# Varying a minibinder against a catechol 2,3-dioxygenase-like enzyme

The surface this binder covers is mostly β-sheet, with hydrophobic side chains set among histidines and charged residues. It belongs to a catechol 2,3-dioxygenase-like enzyme of the lactoylglutathione lyase family, from Actinomycetota. The 86-residue minibinder pairs a strand with one of the target's strands and lays a helix across the neighbouring sheet.

Target sequence: MTLEVAMDMALTGFHHIKLPVSDLALSRDWYERVLGLAVHLEFVEEGTLMGVALKDPSGTVELALRCDPARAAALAGFDPIALCVPGRAELAAWHGRLEELGEPHGGIVTGAVGHVLVGLHDPDGIEIRLYSPHPQPGQGSEQQEPRP

Starting binder: LPPVLRRLSPAERAAYLEVAGQRPTRARFEAFLHRLFKERAAAEGGTRDIRVRIMPKDYPGPRLTDAQLLDLLDWALSFEASFPDR

Backbone model:
């Protein structure tokens, strides 16, 4: 064995996030259509699709969906994840996409950590937030709702 | 030893290394994973039939690289652990 023994103990990010869903086919379609993710693995048990692994086009964001109706119901209304977008212009583009799709949401608000698209819920009512952090150092913007 | 291979028994690891040494296609590796899970279920007295379908767009062909095989194995083992139902 010639492995390096002096290693950096740093955490380097999330490998993936796993979410329970009640209807895997429905939720797969929602994450693909609304968030632009793509399935790269399917997990089939006894001829039934029981899970999928999805990633964004860059491969930076990875989600796994697991069919688990009881846990999905328990998470309804909770906001377990927030996805970063590169900046405010990109967050506005996401807002425009949701408007084009007719997907319900609460618009963009300004918070302590940046601009946030809130109120986007998956089919089980799990909230997915999109964040554009405030530029550093400290150039915060006032809360606004996109009009165009 | 790649950490994911420690999650395989000695027999399972030997089977993996044999398949990996042949630079398998997606279909060949799907078959390996299916056999692995079928044998694990049988060892526990069960009959679970777990299959992984690898999307071609994300694993373009014709052969999988060593890094792709380790990534797929890691995902497959992590997914199997998430469904402990018998």
């Amino acid at each position: 064995m010639t492995l390096e023994v002096a290693m950096d103990m740093a955490l380097t990010g999330f490998h993936h996030i796993k979410l329970p869903v009640s209807d895997l086919a429905l939720s797969r379609d929602w994450y693909e259509r609304v968030l632009g993710l793509a399935v790269h693995l399917e997990f089939v048990e006894e001829g039934t699709l029981m899970g999928v692994a999805l990633k964004d086009p860059s491969g930076t964001v990875e989600l796994a969906l697991r069919c688990d109706p009881a846990r999905a119901a328990a998470l309804a209304g909770f906001d377990p994840i927030a996805l970063c977008v590169p900046g405010r212009a990109e967050l506005a583009a996401w807002h425009g996409r949701l408007e084009e799709l007719g997907e319900p949401h609460g618009g963009i608000v300004t918070g302590a950590v940046g601009h946030v698209l809130v109120g986007l819920h998956d089919p089980d009512g799990i909230e997915i937030r999109l964040y554009s952090p405030h530029p550093q150092p400290g150039q915060g913007s006032e809360q606004q709702e996109p009009r165009p | 030893l790649p950490p994911v291979l420690r999650r395989l028994s000695p027999a399972e690891r030997a089977a993996y290394l044999e398949v990996a040494g042949q630079r398998p296609t997606r279909a060949r590796f799907e078959a390996f994973l299916h056999r692995l899970f079928k044998e694990r279920a049988a060892a526990e007295g069960g009959t679970r039939d777990i299959r992984v379908r690898i999307m071609p767009k994300d694993y373009p062909g014709p052969r999988l690289t060593d890094a792709q095989l380790l990534d797929l194995l890691d995902w497959a083992l992590s997914f199997e652990a998430s469904f402990p139902d018998r």

Every structure and every effect on binding described here is computed, not measured. Each step makes a change to the template, meaning the best design so far, and is judged against it.

## The helix and strand around target Phe43

Does Phe79→Leu improve predicted binding, or is it a liability? Phe79, in the binder's helix, rests against target Phe43 and Gly51. The change is a liability in the model and is dropped. Leucine keeps the Phe43 contact but loses Gly51, and a new hydrogen bond from binder Asp74 to target His15 does not compensate. The smaller side chain probably covers too little of the sheet.

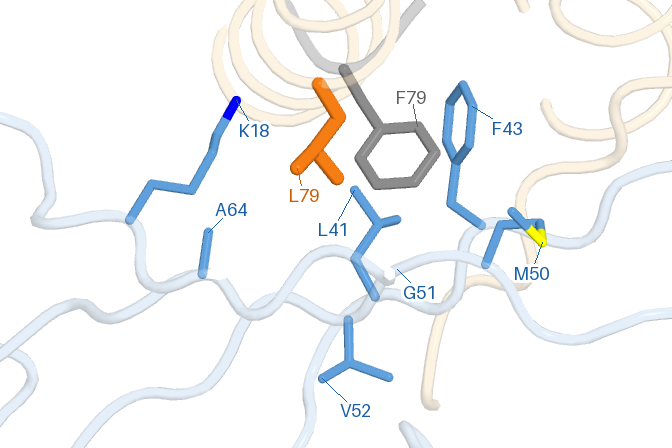
Phe79→Leu near target Phe43, Met50 and Gly51, with the old side chain in gray, the new one in orange and target residues in blue. Each close-up shows one of several predicted models, with close polar atoms joined by dashes; the discussion ignores those that don't recur across predictions.

Can you tell whether Ala76→Glu improves the computed affinity? Ala76, in the same helix, only grazes target Phe43. No, computed affinity drops sharply, and alanine stays. The variant cannot be placed reliably on the target, so its contacts are unknown. A long, charged side chain may be hard to accommodate so close to the aromatic ring.

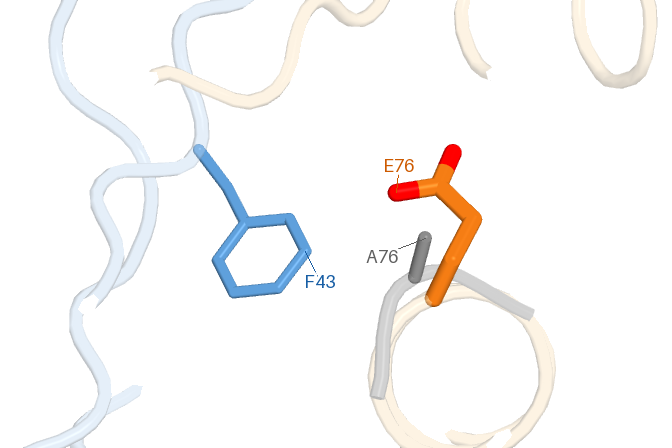
Ala76→Glu beside target Phe43.

Does Val52→Asn strengthen modelled binding? The binder's Val52 leans on target Phe43 from the strand. No, modelled binding gets far weaker, and valine is retained. No dependable bound arrangement emerges. Asparagine is polar and less suited to β-strands than valine, so it could disturb both the hydrophobic contact and the strand pairing.

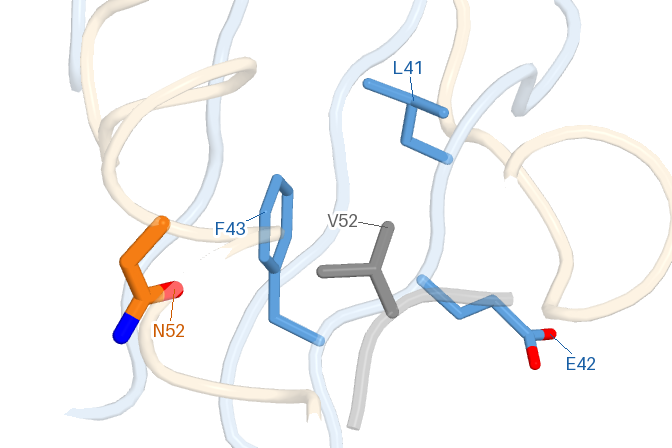
Val52→Asn, laid onto the template's pose, with target Leu41, Glu42 and Phe43.

## Around target His40 and Leu41

Is predicted binding impaired by Tyr59→Met? Tyr59 lies in a binder loop and brushes target His40 and Leu41. No, it is predicted to be preserved, though without a gain the template stays as it is. Methionine makes no lasting contact with the target, which suggests that the tyrosine's light touch contributes little in this design.

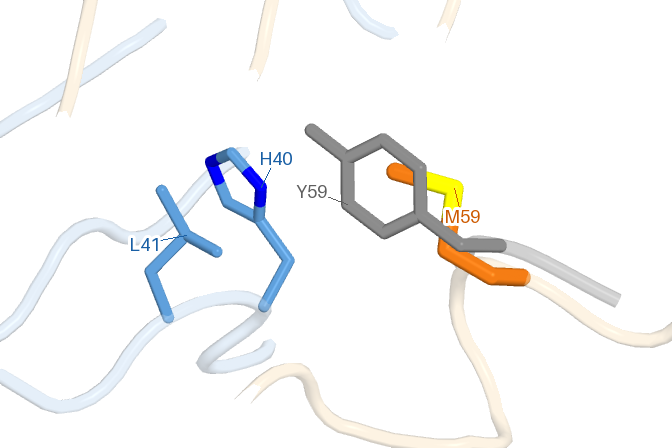
Tyr59→Met near target His40 and Leu41.

Is Trp75→Tyr expected to improve binding, or to be a liability? From the binder's helix, Trp75 spreads over target His15, His16, His40, Leu41, Ala53, Glu62 and Ala64. The prediction is a severe liability, so tryptophan remains. The model finds no convincing position for the variant. Tyrosine is also aromatic, but its smaller ring probably cannot fill the space that the indole occupies.

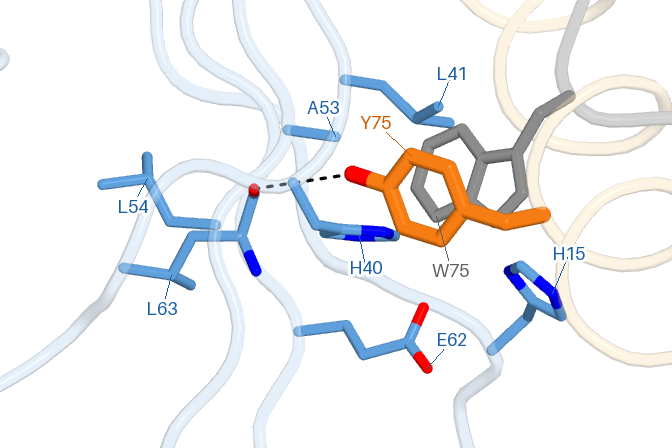
Trp75→Tyr among target His15, His40, Leu41, Ala53 and Glu62.

Would you say that Met55→Asn improves predicted affinity? Met55, just past the binder's strand, lies against target Val39, His40 and Glu42 and shares a backbone hydrogen bond with His40. No, predicted affinity drops, and the change is set aside. Asparagine keeps the His40 interactions and hydrogen-bonds to the backbone of Val39, but gives up the packing against Val39 and Glu42. Elsewhere, binder Asp74 gains a hydrogen bond to target His15, while binder Asp71 comes near the like-charged target Glu62. Either the lost packing or that repulsion might contribute.

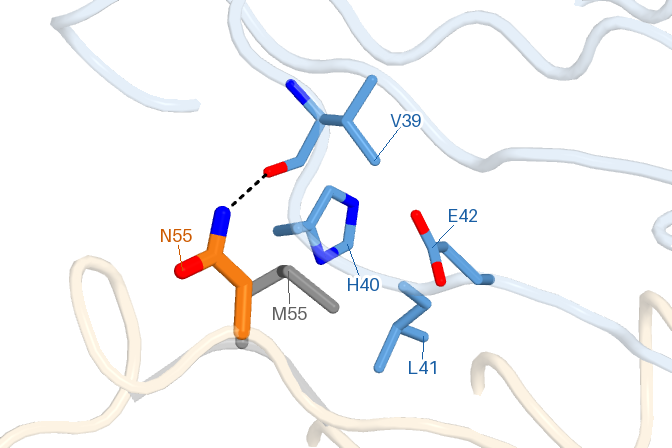
Met55→Asn alongside target Val39, His40 and Glu42.

## Beside target Glu45 and Glu46

Does Ile50→Ala strengthen computed binding? Ile50, in the binder's strand, sits against target Glu45. No, computed binding becomes much weaker, and isoleucine is kept. The resulting complex is too uncertain to interpret. A β-branched side chain favors an extended backbone, so alanine may loosen the strand as well as remove contact surface.

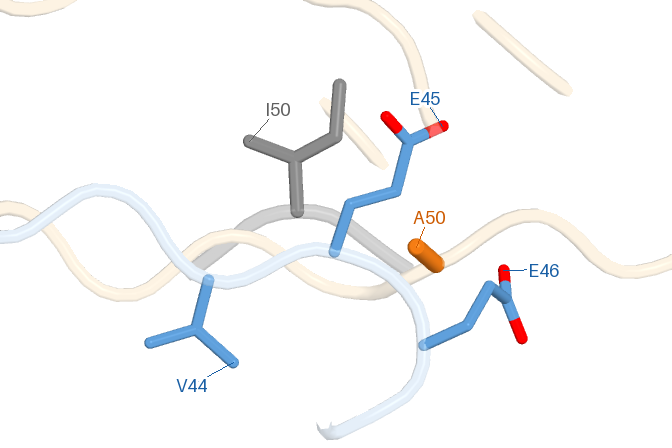
Ile50→Ala, laid onto the template's pose, with target Val44, Glu45 and Glu46.

Is modelled binding impaired by Arg48→Glu? Arg48, in the loop leading into the binder's strand, forms a salt bridge with target Glu45. Yes, it is impaired in the model, and the template is unchanged. The bridge disappears and the glutamate only skims target Glu46, although binder Asp74 gains a hydrogen bond to target His15. An acidic side chain is probably a poor neighbour for this acidic stretch.

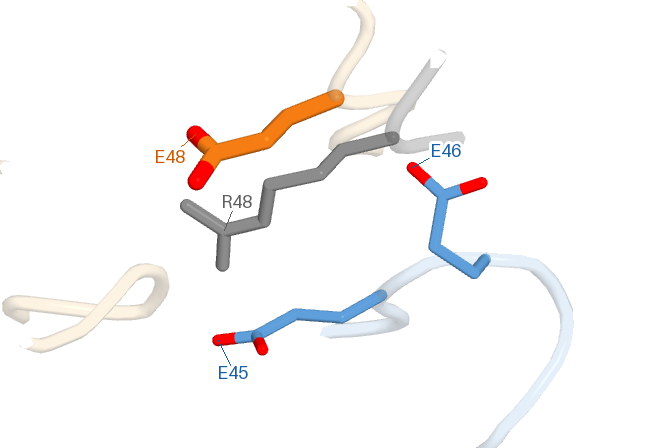
Arg48→Glu near target Glu45 and Glu46.

## The sheet around target Lys18, Met50 and Arg66

Does Phe83→Val improve predicted binding, or is it a liability? Phe83, just beyond the binder's helix, contacts target Met50. It improves predicted binding, and Val83 enters the template. Valine itself makes only glancing contact with target Arg66, but the helix gains interactions: Trp75 with target Phe43, Phe79 with target Met50, and a hydrogen bond from Ser78 to target Lys18. Removing the bulky ring may let the helix settle more closely.

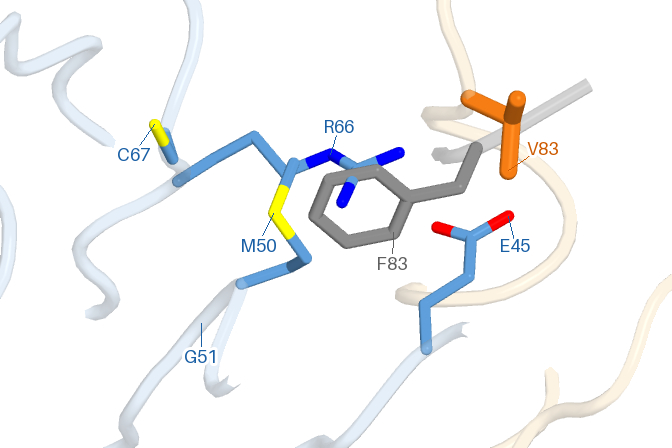
Phe83→Val with target Glu45, Met50 and Arg66.

Can you judge whether Ala76→Leu improves the computed affinity of this template? The binder's Ala76 is still only just in reach of target Phe43. No, computed affinity falls steeply, and the change is discarded. No trustworthy placement is found. Since hydrophobic leucine fares badly just as charged glutamate does, the likely problem is lack of room.

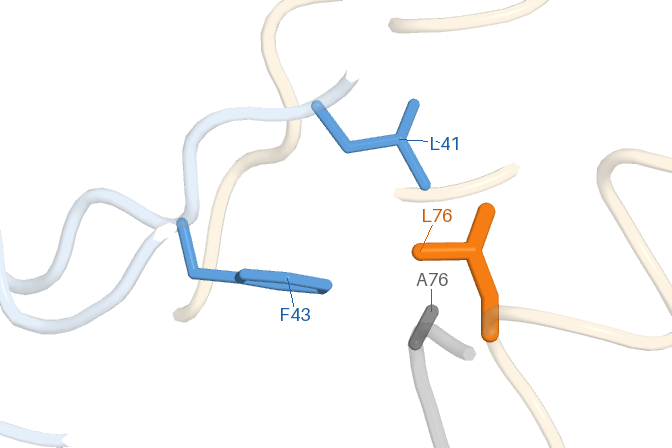
Ala76→Leu beside target Leu41 and Phe43.

Does Phe79→Trp strengthen modelled binding? The binder's Phe79 now touches target Phe43, Met50 and Arg66. Yes, it strengthens modelled binding, and Trp79 joins Val83 in the template. Tryptophan keeps those contacts, extends to target Lys18 and Gly51, and hydrogen-bonds to target Glu45. Its broad ring and NH donor appear to suit this partly polar patch.

The surroundings shift too. Binder Asp49 and Val83 gain packing against target Glu46 and Glu45 respectively, and binder Ser82 hydrogen-bonds to target Lys18. Binder Ile50 loses its packing with Glu45, while binder Arg48 loses both its salt bridge to Glu45 and its proximity to the like-charged target Arg66.

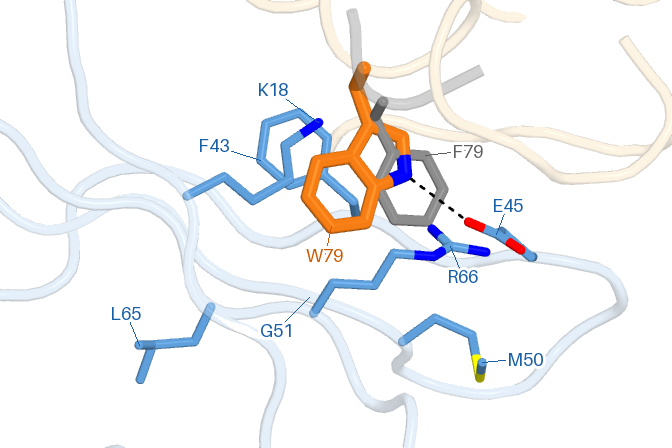
Phe79→Trp among target Lys18, Phe43, Glu45, Met50, Gly51 and Arg66.

## The loops flanking the binder's strand

Is predicted binding impaired by Asp58→Ala? Asp58, in a binder loop, lies against target His40 and Lys55. Not at all; it is predicted to be enhanced, and Ala58 is carried forward. Alanine keeps the His40 contact and loses Lys55, so the contacts alone do not explain the gain. One possibility is that partly burying the carboxylate costs more than its interactions repay.

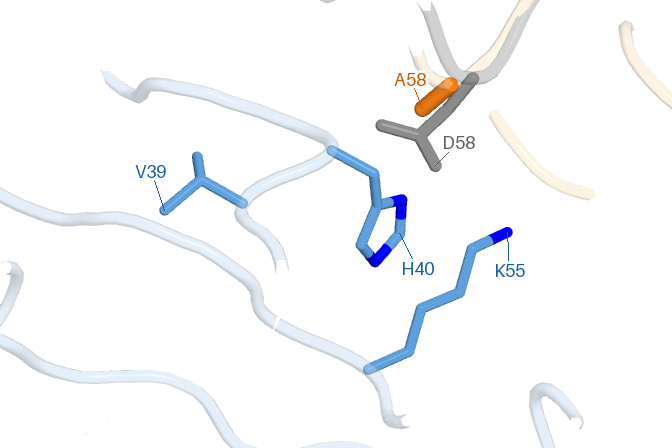
Asp58→Ala near target Val39, His40 and Lys55.

Does Thr47→Gln improve computed binding, or is it a liability? Thr47, in the loop before the binder's strand, has only faint contact with target Glu46. Neither; it is computed to be neutral, and threonine stays. Glutamine touches Glu46 just as lightly, which suggests that this position lies at the fringe of the interface.

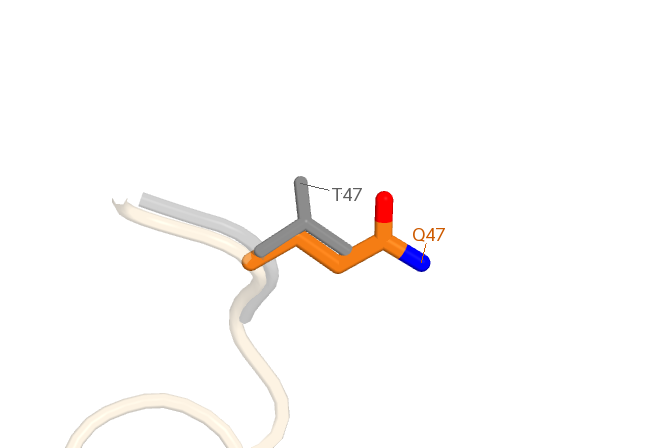
Thr47→Gln, with no target residue close enough to be drawn.

Would you expect Met55→Asn to improve affinity on the present template? The binder's Met55 still meets target Val39, His40 and Glu42, with its backbone bonded to His40. No, predicted affinity is steady, and methionine is retained. Asparagine again keeps the His40 interactions and trades the other packing for a hydrogen bond to the Val39 backbone. This time no new like-charge approach appears between binder Asp71 and target Glu62. The earlier penalty therefore seems to depend on the surrounding design.

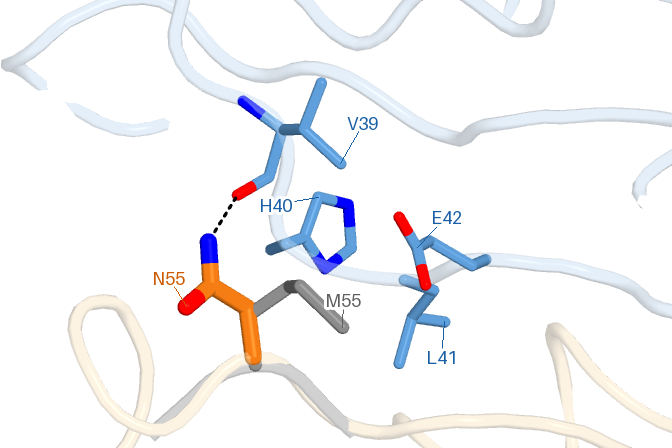
Met55→Asn with target Val39, His40, Leu41 and Glu42.

## Along the target strand from Val39 to Glu45

Does Trp79→Met strengthen predicted binding? In this template, Trp79 covers target Lys18, Phe43, Gly51 and Arg66 and hydrogen-bonds to target Glu45. No, predicted binding gets far weaker, so tryptophan stays. Methionine reaches target Phe43, Gly51 and Ala64, and binder Asp74 gains contact with target His15, but the side chain's links to Lys18, Arg66 and Glu45 are gone. A narrow, flexible chain probably cannot replace a flat ring and its hydrogen bond.

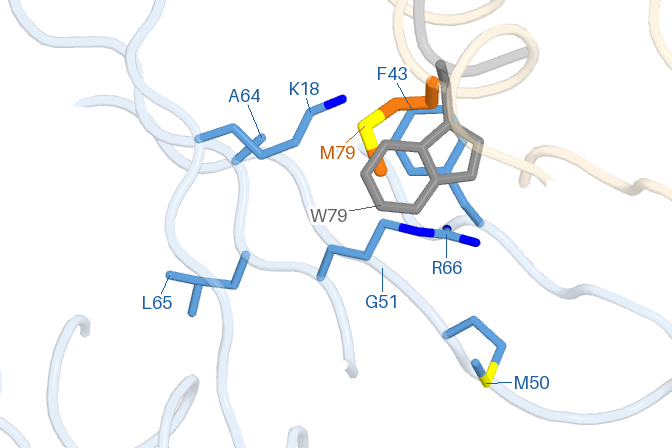
Trp79→Met among target Lys18, Phe43, Gly51, Ala64 and Arg66.

Is computed binding impaired by Met55→Ile? The binder's Met55 rests on target Val39, His40 and Glu42 and pairs its backbone with His40. No, computed binding is preserved, and the template stays the same. Isoleucine reproduces all of these interactions. The backbone hydrogen bond persists with every residue tried here, which may explain the position's relative tolerance.

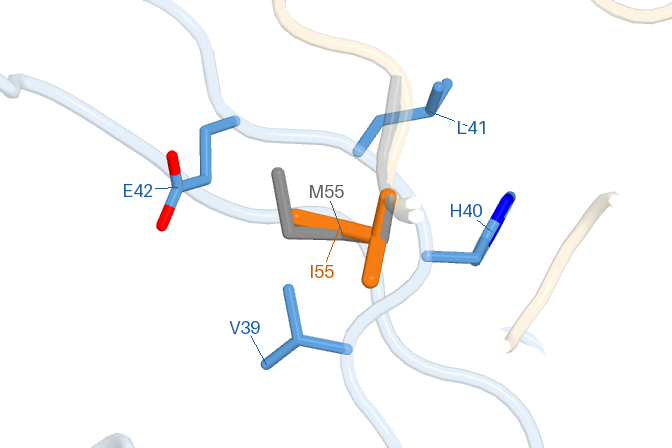
Met55→Ile alongside target Val39, His40 and Glu42.

Does Trp79→Glu improve modelled binding, or is it a liability? The binder's indole lies across target Lys18, Phe43, Gly51 and Arg66 and donates a hydrogen bond to target Glu45. The change is a large liability in the model and is not kept. Glutamate forms a salt bridge with Lys18 and still touches Phe43, but loses the other contacts, and binder Val83 no longer rests against Glu45. The charge pair apparently cannot make up for the lost aromatic surface.

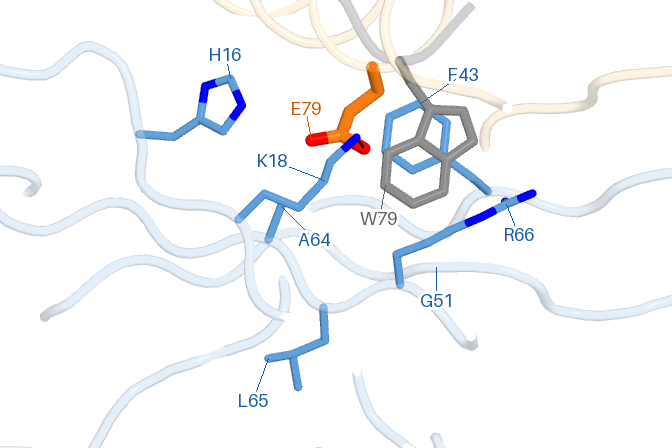
Trp79→Glu among target Lys18, Phe43, Gly51 and Arg66.

## The whole interface

The best design carries Asp58→Ala/Phe79→Trp/Phe83→Val. It is predicted to bind far better than the starting design, and its interface is modelled with confidence.

Final binder: LPPVLRRLSPAERAAYLEVAGQRPTRARFEAFLHRLFKERAAAEGGTRDIRVRIMPKAYPGPRLTDAQLLDLLDWALSWEASVPDR

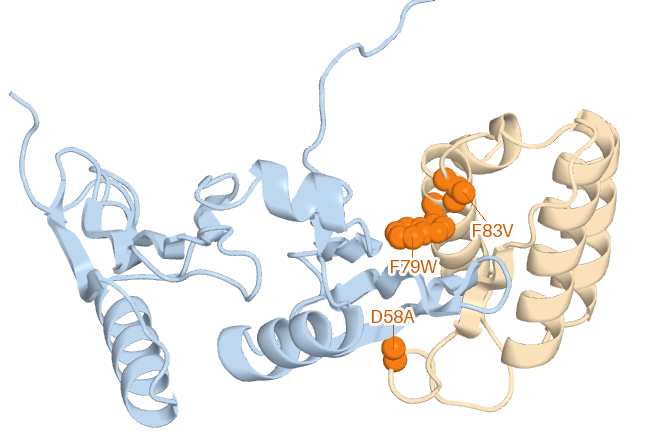
The final complex, with the target in pale blue, the binder in pale orange and the side chains that differ from the start as orange spheres.

The predictions favor a binder whose strand and flanking residues pair with the backbone of target His40, Glu42, Val44 and Glu46. They prefer the β-branched, hydrophobic Ile50 and Val52 in that strand to the alanine and asparagine tried. Binder Arg53 forms a salt bridge with target Glu42, and binder Ile54 and Leu72 contact target Leu41, though no step tests these positions.

On the binder's helix, the predictions favor tryptophan at both 75 and 79, the first beside the target's histidines and the second over target Phe43 and Gly51, within hydrogen-bonding reach of Glu45. Small side chains do better at other binder positions: alanine at 58 and 76, and valine at 83. Positions 47 and 59 tolerate the replacements tried, and position 55 accepts isoleucine, with asparagine depending on context.

To preserve predicted binding, avoid shrinking either tryptophan, crowding position 76, stripping hydrophobic bulk from the strand, or placing an acid at binder position 48 beside target Glu45 and Glu46.